# Designing a minibinder for a Gudongella thioredoxin family protein

The target is a thioredoxin family protein from Gudongella.

Target sequence: MEESRIFWIKDQTELDEFSARGRFILYFSSKGCNVCHSVFPKLIQLLKDHPIDIGRIDVDDSKKLAGQSLIFSIPTIIIFDEGREIHRESRFIDFLGLERLFSIMFQ

Starting binder: NFEYEFFKEFEEEYEERAEYERELEEIIEDPEASPKTRRIAREELKKFKKFEKRYRELFEEYRRRNQ

In silico complex, binder last:
Amino acid sequence: MEESRIFWIKDQTELDEFSARGRFILYFSSKGCNVCHSVFPKLIQLLKDHPIDIGRIDVDDSKKLAGQSLIFSIPTIIIFDEGREIHRESRFIDFLGLERLFSIMFQ
Amino acid sequence: NFEYEFFKEFEEEYEERAEYERELEEIIEDPEASPKTRRIAREELKKFKKFEKRYRELFEEYRRRNQ
């Protein structure tokens, strides 16, 4: 049974290793962000039929990574395919739009 | 019932969404922000406006059904 795997990423070395996947998601959040806590389970549910590895980054613990990824609001979801960022969105997540995007990606 | 709660929350977040939109616009117009940061904010604003439009249309449809 396939499931999306979740990895916590704390520094550039871990991000580089994780990014070798070619297709993955980065999820930027913080411990004190209630919206982030409610959004993440919804993202996982949306991916139940399309498992993809997710790298989680805490913006307070990893400020340099958040800055390098140009994160100015949380939560932020960034989707990579073929090693390139193809989509990002922040704060008010459009799950209907994400569902459509994932269905196209996993054709 | 849960549909009511969903749209109630959407309407209650109106000011938070309006503030988020202004924050994005401030980034776009900030001369100290990098060109890449401004570009990302412009793309986010575009996506945010599509999100708002779609959800507002769903909300108006809900209201028509439940007047």

All structures and binding effects here are computed predictions, and experiments might show otherwise.

## L24K

The L24K variant's predicted affinity is higher than that of the starting design. Leu24, in the binder's first helix, packs against target Phe72, whereas lysine hydrogen-bonds to target Ser73. Binder Tyr20 also gains a hydrogen bond to target Ser90, while binder Glu44 loses its bond to that serine's backbone. The new polar contacts seem to outweigh the losses. This variant becomes the reference, the design that later variants build on and are compared with.

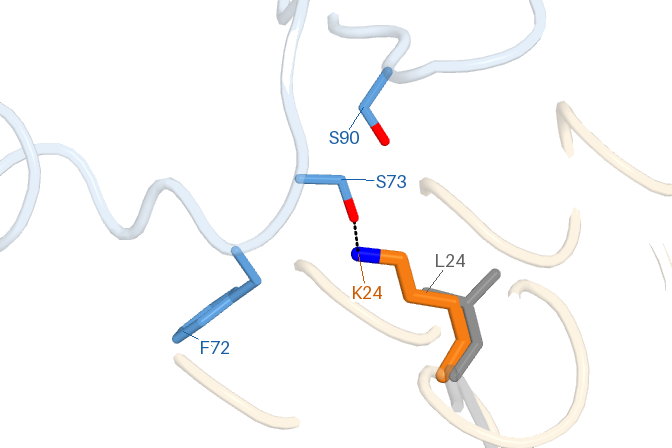
L24K near target Phe72, Ser73 and Ser90, with the old side chain gray, the new one orange and target residues blue. Only one of the repeated predictions is pictured each time, with dashes for its possible hydrogen bonds; some don't hold up in repeat predictions, and the text doesn't count them.

## I40Q

With I40Q, predicted binding gets far worse. Ile40, in the binder's second helix, rests against target Leu70 and Arg88; with glutamine, no reliable bound arrangement emerges. A polar amide is probably a poor replacement for branched hydrocarbon here.

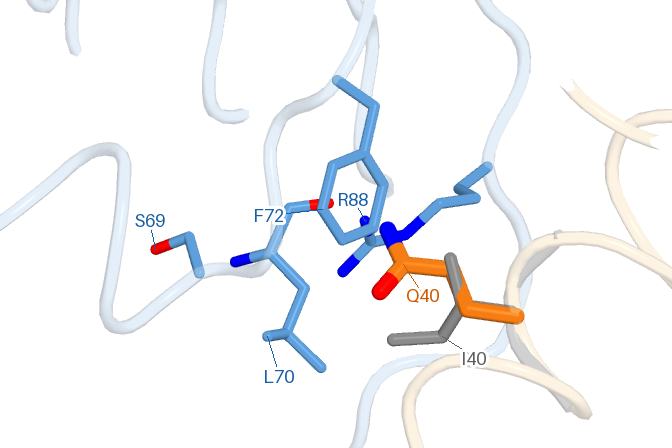
I40Q laid onto the earlier design's pose, near target Ser69, Leu70, Phe72 and Arg88.

## I40Y

Given I40Y, the binder will likely bind far less well. Its placement on the target again becomes uncertain. Tyrosine offers ample nonpolar surface, so its bulk, flat shape or hydroxyl may be what suits the site poorly. Ile40 stays.

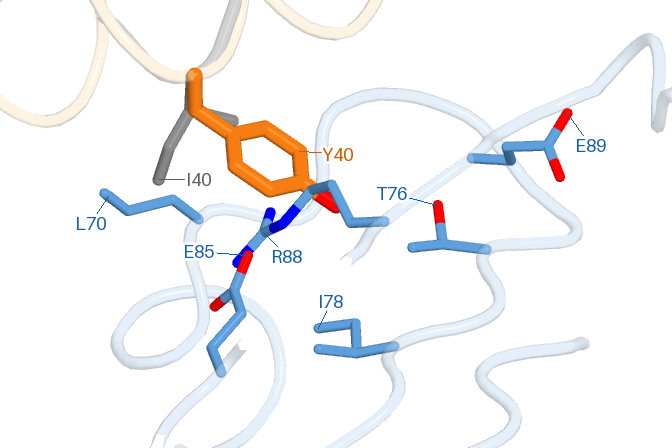
I40Y laid onto the earlier design's pose, near target Leu70, Thr76, Glu85 and Arg88.

## K36R/T37A

When K36R/T37A is introduced, modelled binding improves. Arg36 keeps the lysine's packing against target Leu70 and adds a hydrogen bond to the backbone of target Gln68, despite approaching the like-charged target Arg88. Ala37 only grazes target Phe72, which threonine packed against, and binder Ile40 now reaches that ring. Either substitution could be responsible, and both enter the reference.

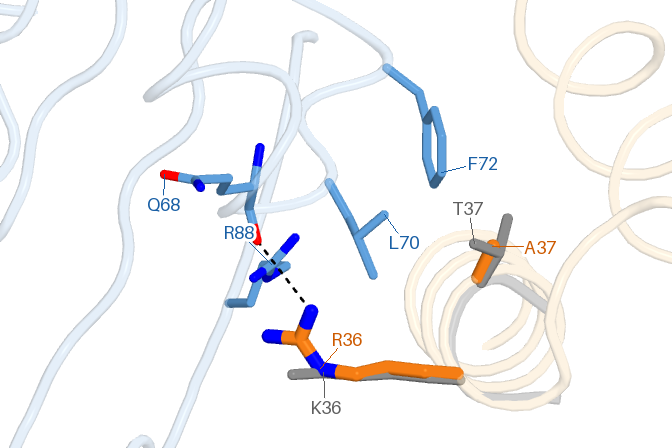
K36R/T37A near target Gln68, Leu70, Phe72 and Arg88.

## E16D/I40Q

Introducing E16D/I40Q brings a steep decline in predicted binding. Glu16 only brushes target Arg91 and Phe92, whereas Ile40 packs against target Leu70, Phe72 and Arg88. The variant cannot be placed with confidence, and I40Q, already damaging alone, is the likely cause.

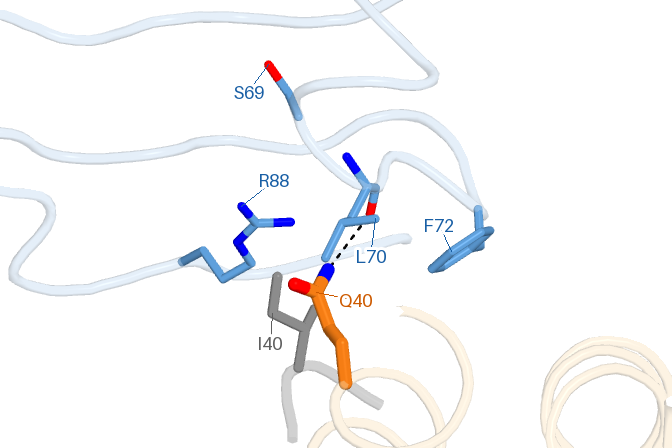
I40Q near target Ser69, Leu70, Phe72 and Arg88.

## F2K/K47Q

Where F2K/K47Q is made, computed affinity climbs. Binder position 2 has no lasting target contact with either residue. Lys47 lies against target His87 and hydrogen-bonds to the backbone of target Arg88; glutamine instead packs against Glu89 on the same strand. Binder Tyr55 also leaves target Leu96. Removing positive charge near Arg88 might help, but the contacts neither explain the gain clearly nor separate the substitutions. The pair joins the reference.

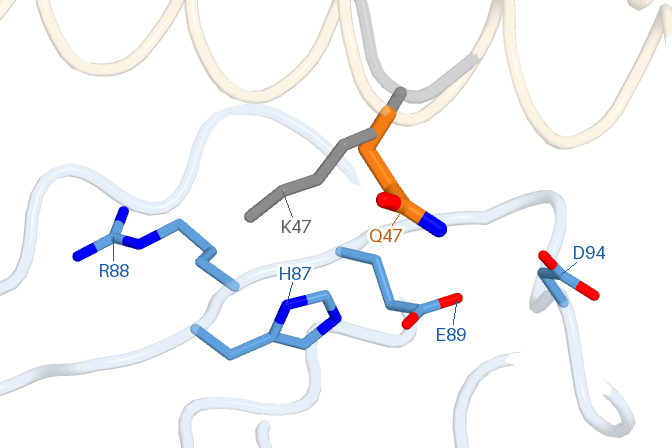
K47Q near target His87, Arg88, Glu89 and Asp94.

## K24Q

The K24Q variant's predicted affinity is lower than the reference's. The shorter glutamine loses the hydrogen bond to target Ser73 and only skims Phe72, while binder Tyr20 stops hydrogen-bonding to target Ser90. New bonds from binder Glu44 and Tyr55 apparently fail to compensate, so polarity alone seems insufficient at position 24.

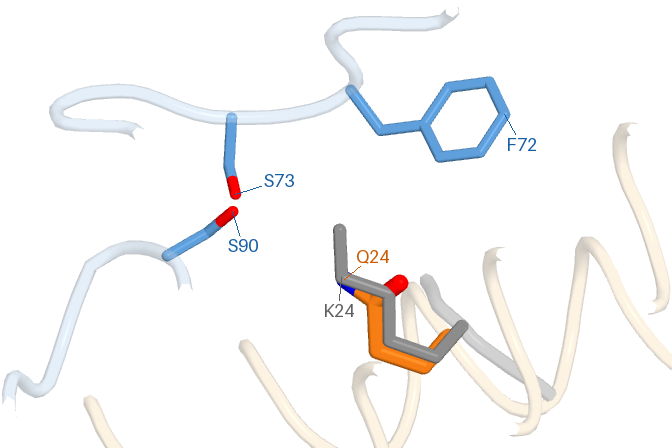
K24Q near target Phe72, Ser73 and Ser90.

## E23I/K24R

With E23I/K24R, predicted binding gets worse. Position 23 merely exchanges a glancing contact with target Ser73 for one with Phe72, and Arg24 preserves the hydrogen bond to Ser73. However, binder Tyr20 loses its bond to the target Ser90 side chain, and binder Arg36 trades target Gln68 for a salt bridge with target Glu85. Neither substitution can be singled out, but reaching Ser73 evidently does not suffice.

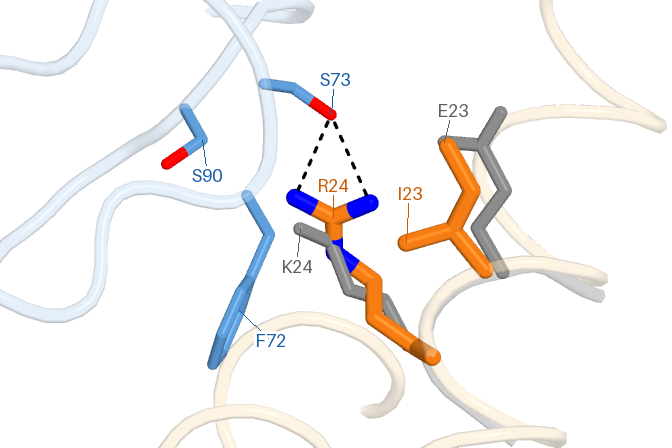
E23I/K24R near target Phe72, Ser73 and Ser90.

## I40Q

Given I40Q, the current reference will likely bind far more weakly. Gln40 keeps target Phe72 but loses Leu70 and Arg88, and the binder shifts position. Binder Ile27 leaves Phe72, and Tyr20 no longer hydrogen-bonds to target Ser90. Despite new contacts elsewhere, the result suggests that Ile40 holds the binder in register.

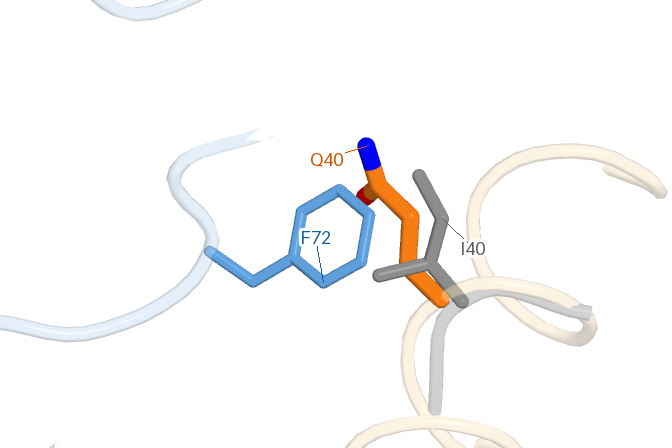
I40Q near target Phe72, with the old binder laid onto the new pose.

## I40Q/E44D

When I40Q/E44D is introduced, modelled binding is greatly weakened. Gln40 retains all of isoleucine's neighbors, but the shorter Asp44 gives up glutamate's hydrogen bond to target Ser90 and most of its packing against target Arg88. Hydrogen bonds from binder Tyr20 and Arg36 also disappear. Since I40Q is so costly alone, the share due to E44D is unknown.

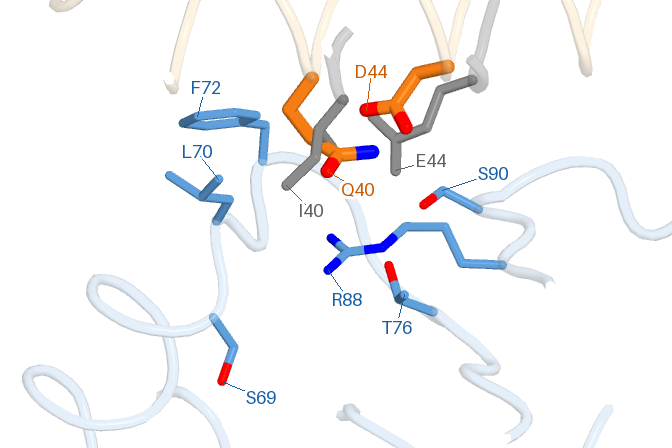
I40Q/E44D near target Leu70, Phe72, Arg88 and Ser90.

## R17A/F51T

Introducing R17A/F51T brings a decline in predicted binding. Ala17 still touches target Phe92, as arginine does. Thr51 keeps target Phe92 and Asp94 but loses the phenylalanine's contact with Ile93. Both side chains shrink around Phe92, and a new salt bridge between binder Glu16 and target Arg91 does not appear to make up for them.

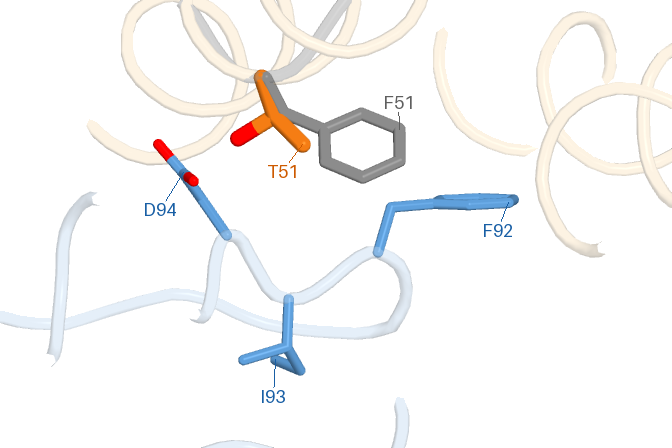
F51T near target Phe92, Ile93 and Asp94.

## R17A

Where R17A is made alone, computed affinity slips. The contact with target Phe92 persists, so the pattern of contacts offers no explanation. Arginine's long side chain may cover the aromatic ring better than a methyl group, or attract it through a cation–π interaction.

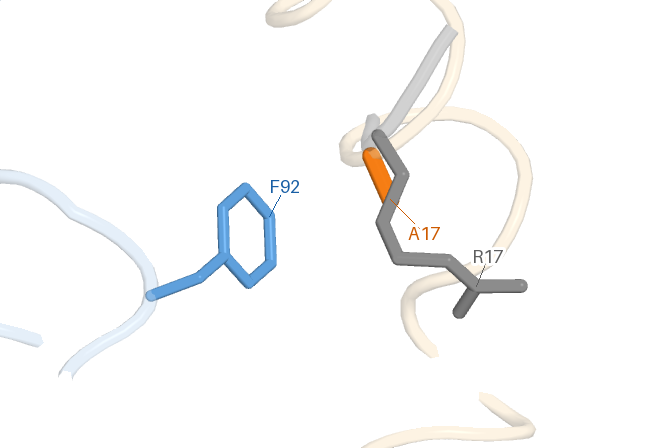
R17A near target Phe92.

## R17A/R63L

The R17A/R63L variant's predicted affinity is lower than the reference's. Ala17 again touches target Phe92, and neither arginine nor leucine at binder position 63 engages the target consistently. Binder Gln47 gains a contact with target His87, but the result resembles that of R17A alone.

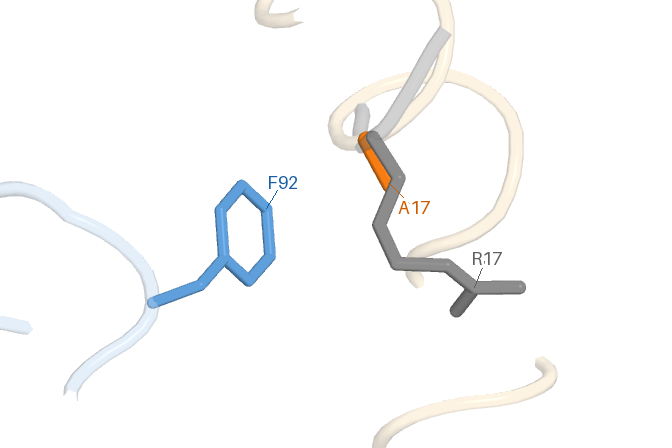
R17A near target Phe92.

## I40Q/L58E

With I40Q/L58E, predicted binding gets far worse, and no dependable bound arrangement is found. Leu58 makes only marginal contact with target Leu96 in the reference. Losing Ile40's packing could account for the result, which says little about Glu58.

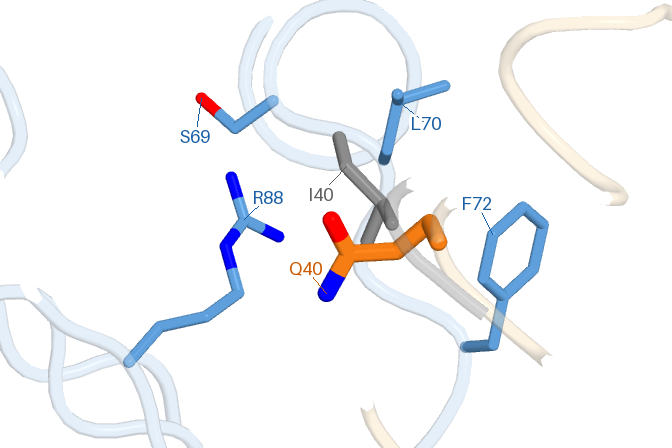
I40Q near target Ser69, Leu70, Phe72 and Arg88.

## F51T

Given F51T alone, the binder will likely bind much as before. Threonine keeps contact with target Asp94 while losing Phe92 and Ile93, so the ring at position 51 seems dispensable. This points to R17A as the main liability in R17A/F51T. With no gain, the reference keeps Phe51.

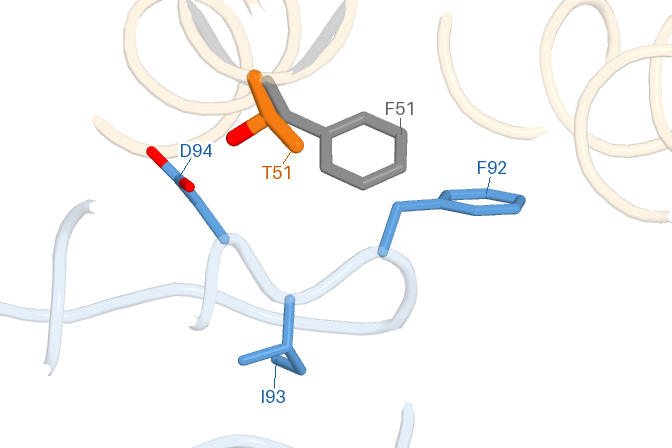
F51T near target Phe92, Ile93 and Asp94.

## R36K

When R36K is introduced, modelled binding is essentially unchanged. Lysine still packs against target Leu70, but sheds both the hydrogen bond to target Gln68 and the close approach to target Arg88. These effects may cancel, or both may be small. The earlier gain from K36R/T37A may therefore owe more to Ala37, although T37A is not tested alone. Arg36 stays.

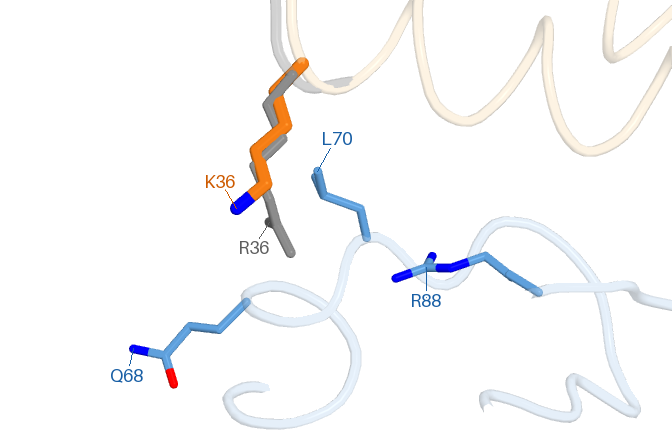
R36K near target Gln68, Leu70 and Arg88.

## K24P/R54E

Introducing K24P/R54E brings a large decline in predicted binding. Proline loses the hydrogen bond to target Ser73 and may distort the first helix. Arg54 forms a salt bridge with target Asp94 and packs against Leu96; glutamate, which would repel Asp94, makes no lasting contact. The binder shifts, taking Arg17 off target Phe92 and moving Tyr20 from target Ser90 toward target Val59 and Ile71. Either substitution could drive the loss.

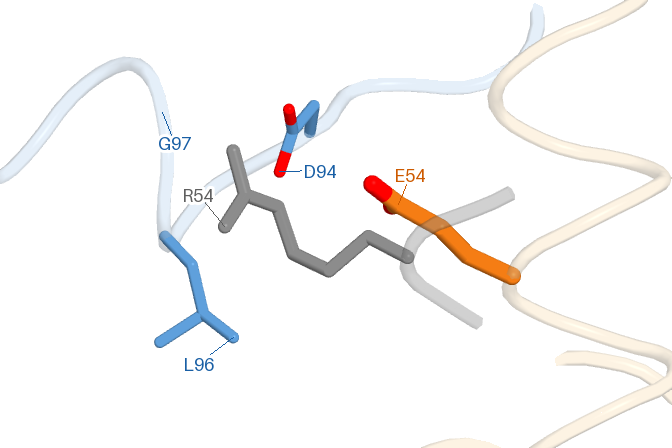
R54E near target Asp94, Leu96 and Gly97.

## I40Q/F48H

Where I40Q/F48H is made, computed affinity falls sharply, and the binder's placement is unresolved. Ile40's nonpolar packing is replaced by an amide, and Phe48, which lies against target Phe92, by a smaller, more polar ring. The known cost of I40Q masks any effect of histidine.

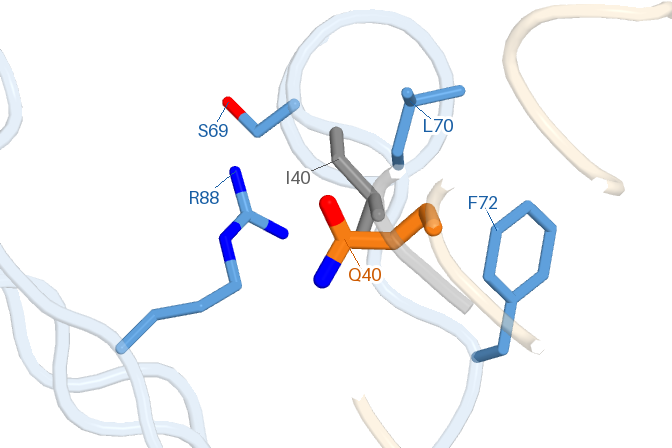
I40Q near target Ser69, Leu70, Phe72 and Arg88.

## The final design

The best design carries F2K/L24K/K36R/T37A/K47Q. It is predicted to bind far better than the starting design, with a confidently modelled interface.

Final binder: NKEYEFFKEFEEEYEERAEYEREKEEIIEDPEASPRARRIAREELKQFKKFEKRYRELFEEYRRRNQ

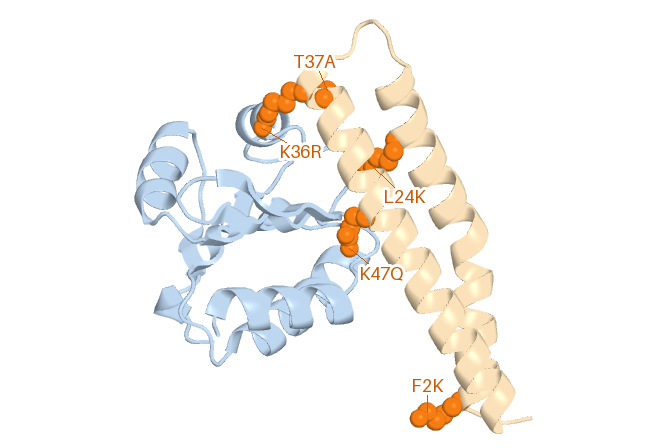
The final complex, with the target pale blue, the binder pale orange and side chains that differ from the start shown as orange spheres.

## What this target wants from a binder

The predictions most clearly favor isoleucine at binder position 40, packed against target Leu70, Phe72 and Arg88, with binder Ile27 also covering Phe72. Glutamine and tyrosine are both to be avoided at position 40.

Near target Ser73, they favor lysine at position 24 over leucine or glutamine; arginine and proline appear only in pairs that fare worse. Hydrogen bonding from binder Tyr20 to target Ser90 arrives with Lys24 and vanishes in several variants predicted to bind more weakly, so it seems worth preserving.

At target Phe92, the predictions favor arginine over alanine at position 17, whereas position 51 tolerates threonine and position 36, beside target Leu70, accepts lysine or arginine. The aromatic Phe48 on target Phe92, Glu44 bonded to target Ser90 and the positive Arg54 opposite target Asp94 are sensible to retain, though none is tested alone. Lys2, Ala37 and Gln47 are likewise supported only as members of pairs.